Target, a DUF4369 domain-containing protein from Maribacter: MVKKIILSVLIISFFSCKKDHKRIRILSFKQEERLLVEPYGLMPYSMFNLRIKGYVNDTIYLRTEGVYNLEFKLHGKIDTLWNSDYYGEGPIECIFLPYKATEGQLDIEMKL

Starting design, a 77-residue minibinder: QHYRYIFEFLGASPEMQRVLSQAAQRFVRSGGRPRPVYEVRHRGRRYRVRVERDGDGVLFRVEADPRQALFVAIEPQ

The site lies mostly on β-strands. The binder's first strand pairs with the backbone of target Glu71 and Lys73, while its first helix runs along target Lys77 to Asp85. All structures are computed, and every binding outcome comes from a predicted assessment of the interface, not a measurement. Residues not marked as the target's belong to the binder.

## Variant 1: F7Y

Per the model, F7Y lowers binding relative to the start, our first working design. Strand residue Phe7 rests against target Leu70, Phe72 and Trp82. Tyrosine adds a hydrogen bond to the tryptophan but leaves the leucine, suggesting that a hydroxyl suits this hydrophobic patch poorly.

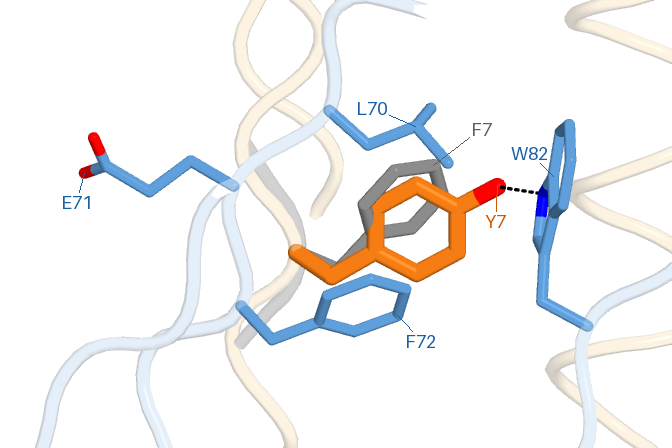
F7Y, with the old side chain gray, the new one orange, and target Leu70, Glu71, Phe72 and Trp82 blue. Throughout, dashed lines are the polar contacts of just the one model drawn; the text counts only contacts that most of the models share.

## Variant 2: P14N/Q17I

With P14N/Q17I, predicted binding deteriorates sharply. In the helix, Gln17 hydrogen-bonds to target Thr80 and the backbone of target Lys77 and Asp79, which isoleucine's side chain cannot do. Asn14 picks up the bond to that lysine, apparently too little compensation.

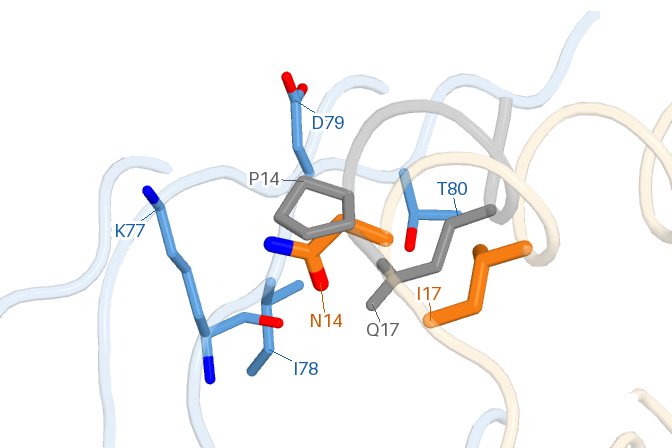
P14N/Q17I beside target Lys77, Ile78, Asp79 and Thr80.

## Variant 3: Y5D/R18L

The computed outcome for Y5D/R18L is a large loss. Tyr5 had paired with the backbone of target Glu71, and Arg18 had formed a salt bridge with target Asp79. The variant cannot be placed reliably, but aspartate's poor fit in strands and leucine's lack of charge are both plausible causes.

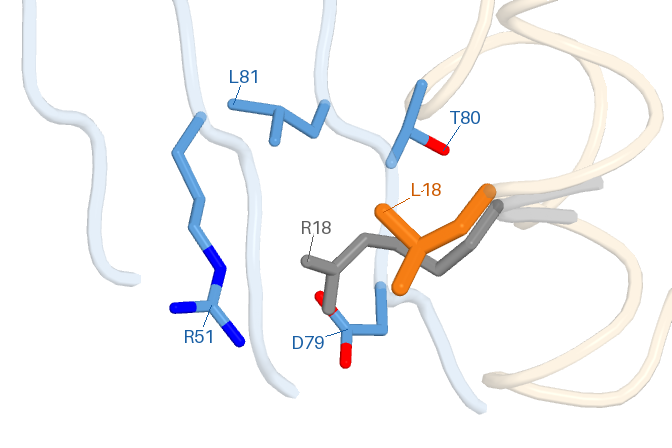
R18L laid onto the earlier design's pose, near target Arg51, Asp79 and Leu81.

## Variant 4: P14N/Q25W

The modelled interface of P14N/Q25W is likely worse than the working design's. Trp25 reaches from the helix to target Tyr68 and Leu70 but lacks glutamine's hydrogen bond to the backbone of target Leu81. Asn14 shifts onto target Asp79, whose backbone loses its bond from Gln17. The added bulk may not repay these polar losses.

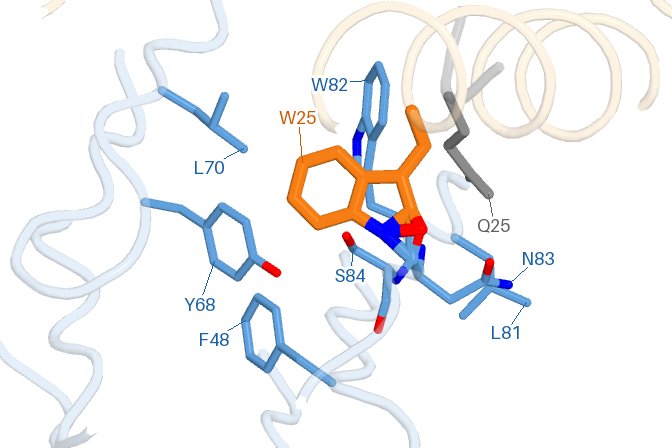
Q25W among target Tyr68, Leu70, Leu81, Trp82 and Asn83.

## Variant 5: Y5F/E8D/R26E

Predicted binding moves upward after Y5F/E8D/R26E, which becomes the working design. Phe5 extends the backbone pairing to target Asn69, the shorter Asp8 keeps the salt bridge to target Lys73, and helix position 26 stays off the interface. Arg4 also gains contacts with target Thr64 and Leu70. The strand may be better seated, though no single change can be credited.

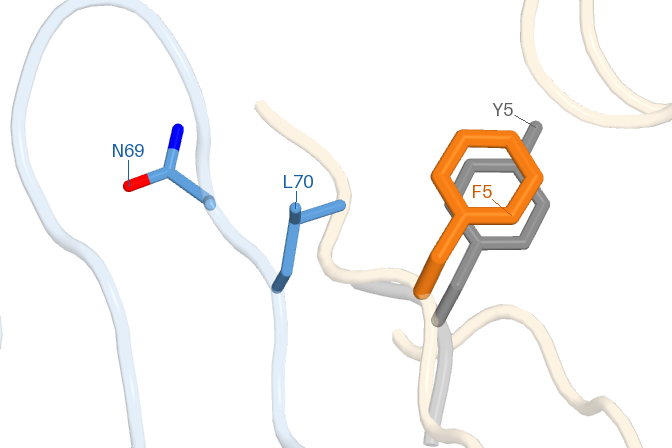
Y5F next to target Asn69 and Leu70.

## Variant 6: D8F

With D8F, modelled binding deteriorates greatly, and no dependable structure of the complex emerges. Phenylalanine cannot replace the salt bridge to target Lys73 that both glutamate and aspartate make, so this strand position probably needs the charge.

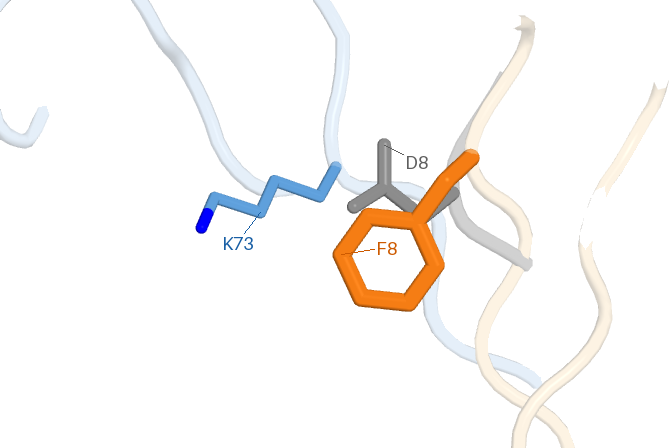
D8F beside target Lys73.

## Variant 7: Y3R

The predicted result of Y3R is a loss. Either side chain only grazes target Asn69, but neighbouring Arg4 gives up its hydrogen bond to target Thr64 and its packing against target Leu70. The cost may therefore be indirect.

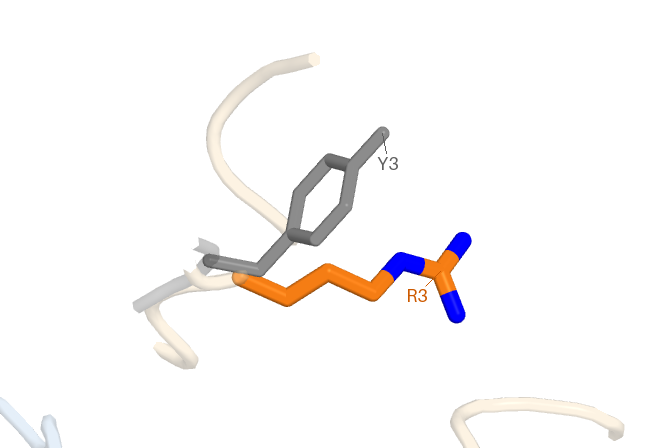
Y3R, with no target residue near enough to draw.

## Variant 8: R4Y/A24G

The computed interface of R4Y/A24G is likely far worse. Arg4 forms a salt bridge with target Glu65 and bonds to the backbone of target Thr64 and Leu70. Tyrosine trades these for a hydrogen bond to target Glu71, and Phe5 unpairs from target Asn69. Gly24 drops a light contact with target Trp82 and may also loosen the helix.

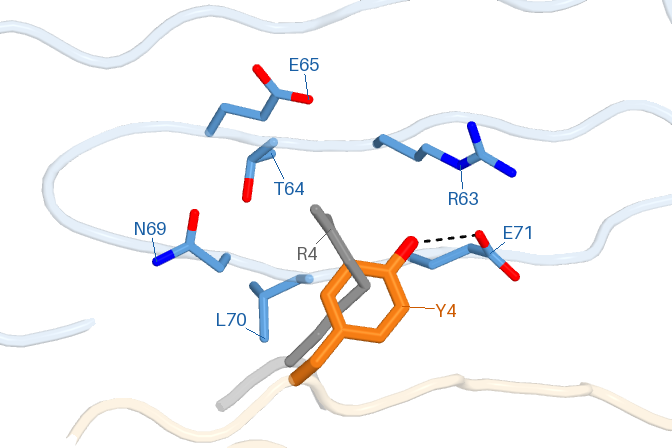
R4Y near target Thr64, Glu65, Asn69, Leu70 and Glu71.

## Variant 9: P14S/Q25R

According to the model, binding falls steeply after P14S/Q25R. Ser14 only brushes target Lys77, where proline had packed. Arg25 still lies against target Trp82 and Asn83 but lacks glutamine's bond to target Leu81. Gln17 and Arg18 also shed contacts, suggesting a less settled helix.

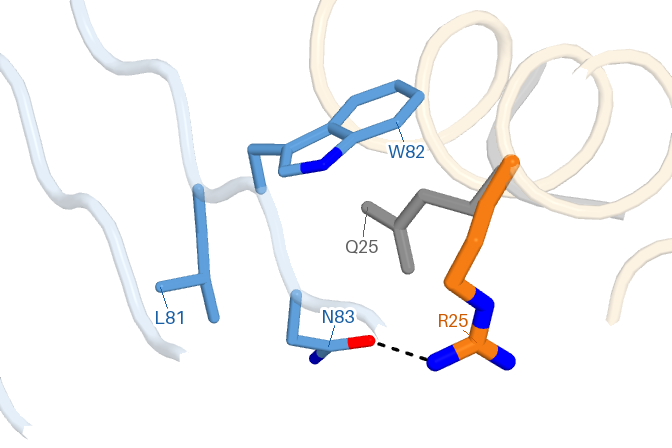
Q25R with target Leu81, Trp82 and Asn83.

## Variant 10: I6Y/F9I/P14A

With I6Y/F9I/P14A, predicted binding stays about level, and the changes are not kept. Tyr6 covers target Glu71 and Lys73 more fully than isoleucine did. Ile9 retains contact with target Leu74, trades target Thr80 for target His75, and pairs with the backbone of target Lys73. Ala14 keeps proline's contact with target Lys77. These positions appear tolerant, although effects could cancel.

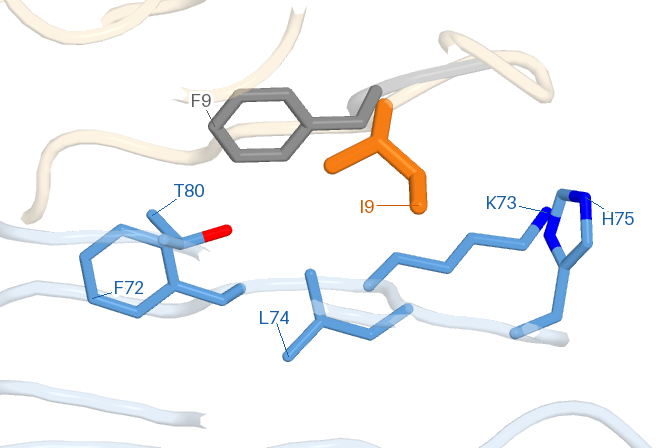
F9I among target Lys73, Leu74, His75 and Thr80.

## Variant 11: Q25E/R29N

The modelled outcome for Q25E/R29N is a loss. Glu25 bonds to the backbone of target Asn83 instead of target Leu81, while position 29 stays peripheral. Both changes make the helix more negative, which may be unwelcome near target Asp85.

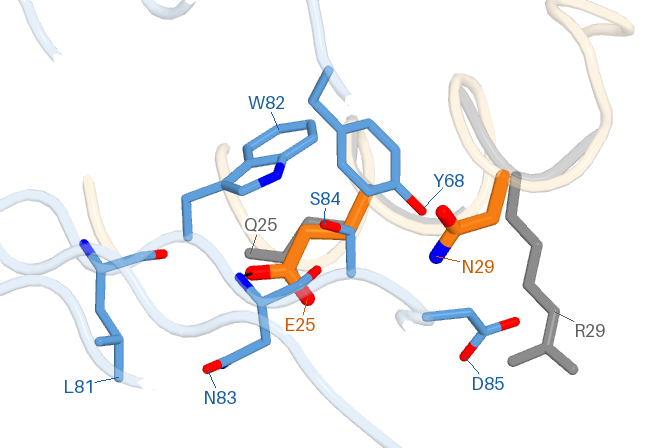
Q25E/R29N facing target Leu81, Trp82, Asn83 and Asp85.

## Variant 12: R4N/P14L/S21L

The predicted interface of R4N/P14L/S21L is likely on a par with the working design's, and the changes are dropped. Asn4 abandons arginine's network, and Gln17 loses its bonds to the target backbone. However, Leu14 spreads over target Lys77 to Asp79, and Leu21 meets target Trp82 more fully than serine did. This helix packing may offset the losses.

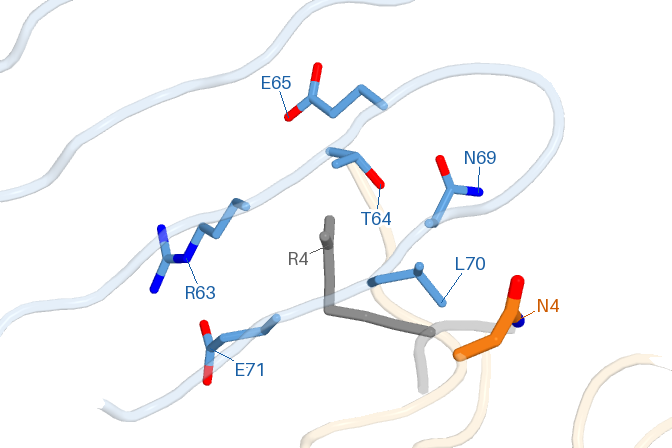
R4N near target Thr64, Glu65, Asn69 and Leu70.

## Variant 13: R18Y

Per the model, binding drops a long way after R18Y. Arginine packs against target Leu81 and pairs with target Asp79, whereas tyrosine merely skims target Leu81 and Asn83. Those arginine contacts seem to outweigh any repulsion from nearby target Arg51.

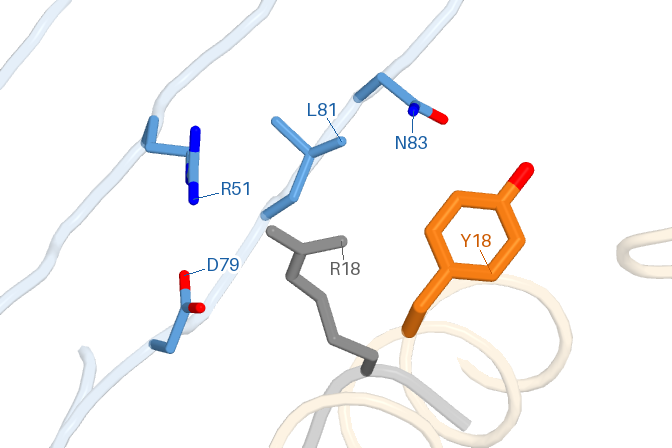
R18Y with target Arg51, Asp79, Leu81 and Asn83.

## Variant 14: A73R

With A73R, computed binding improves, and the change is carried forward. Neither residue at this fifth-strand position touches the target consistently, so the contacts do not explain the gain.

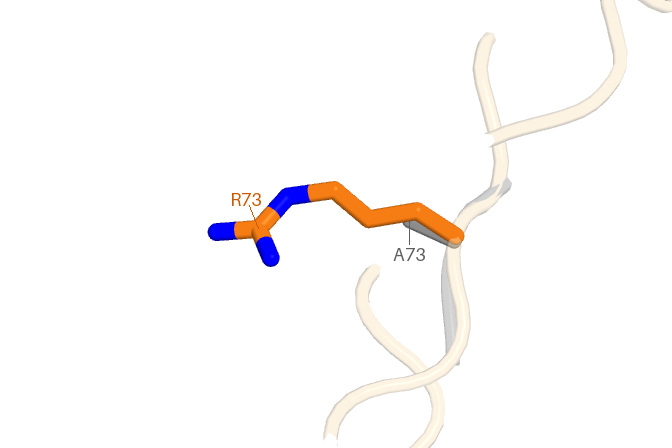
A73R, with no target residue close enough to show.

## Variant 15: F5Y/V28H

The predicted outcome for F5Y/V28H is a gain, and both changes join the working design. Restored Tyr5 keeps phenylalanine's backbone pairing. In the helix, His28 preserves valine's contact with target Trp82 and also reaches target Tyr68. A ring against both aromatics plausibly helps, though it is not tested alone.

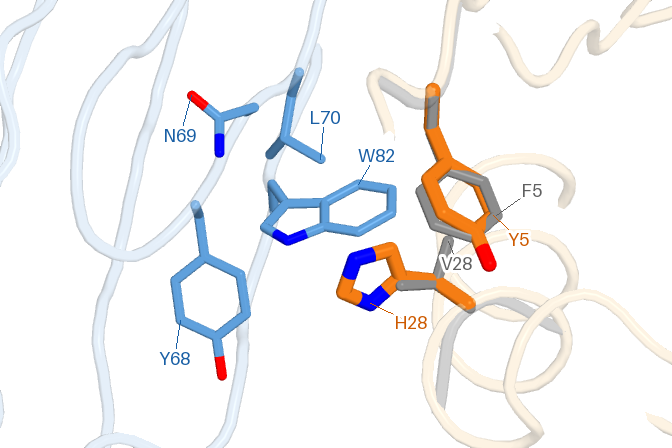
F5Y/V28H beside target Tyr68, Asn69, Leu70 and Trp82.

## Variant 16: R29K

The modelled interface of R29K is likely about equal to the working design's, so Arg29 stays. Both helix side chains are positive and make only glancing contact with target Asp85.

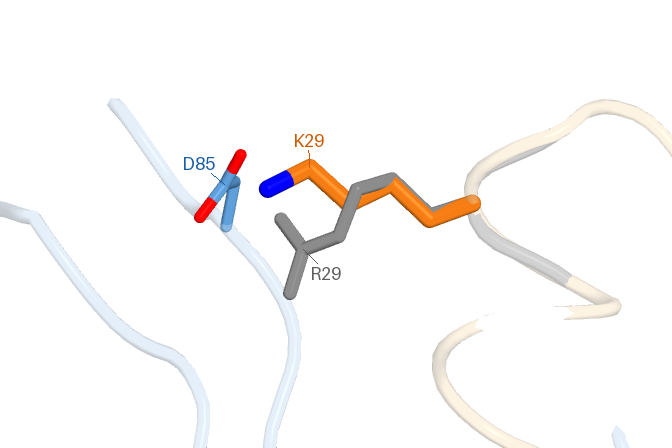
R29K near target Asp85.

## Variant 17: R4F/Y5K

Expected binding moves sharply downward after R4F/Y5K. Phe4 still touches target Asn69 but forfeits arginine's salt bridge and hydrogen bonds. Lys5 pairs with target Glu71 alone, losing target Asn69, so this end of the strand is probably less well anchored.

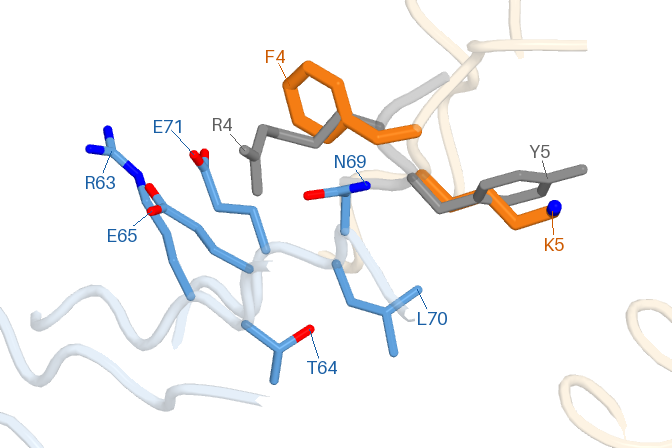
R4F/Y5K with target Thr64, Glu65, Asn69 and Glu71.

## Final design

Variant 15 is the best overall and is predicted to bind far better than the start. It carries E8D/R26E/V28H/A73R, with position 5 back at tyrosine.

Final sequence: QHYRYIFDFLGASPEMQRVLSQAAQEFHRSGGRPRPVYEVRHRGRRYRVRVERDGDGVLFRVEADPRQALFVRIEPQ

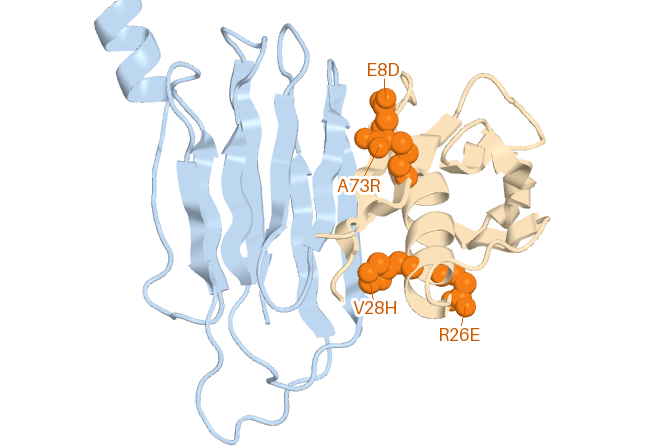
The final complex, with the target pale blue, the binder pale orange and side chains that differ from the start as orange spheres.

## What this target wants

The predictions favor a strand paired with target Asn69, Glu71 and Lys73, carrying phenylalanine at position 7 for the hydrophobic patch and an acid at 8 for target Lys73. Arg4 suits target Glu65 and the nearby backbone, and is replaced without predicted cost only alongside added leucines in the helix.

On the helix, they favor Gln17 and Gln25 for hydrogen bonds to the target backbone, Arg18 for target Asp79, and probably His28 for target Tyr68 and Trp82. Positions 6, 9, 14 and 29 appear to allow some variation, and Arg73 helps without steady contact.

They disfavor a hydroxyl at 7 and aromatics in place of the salt bridges at 8 and 18. Charged residues at 5 and replacements of Gln17 or Gln25 also look best avoided, though these are tested only in combination with other changes.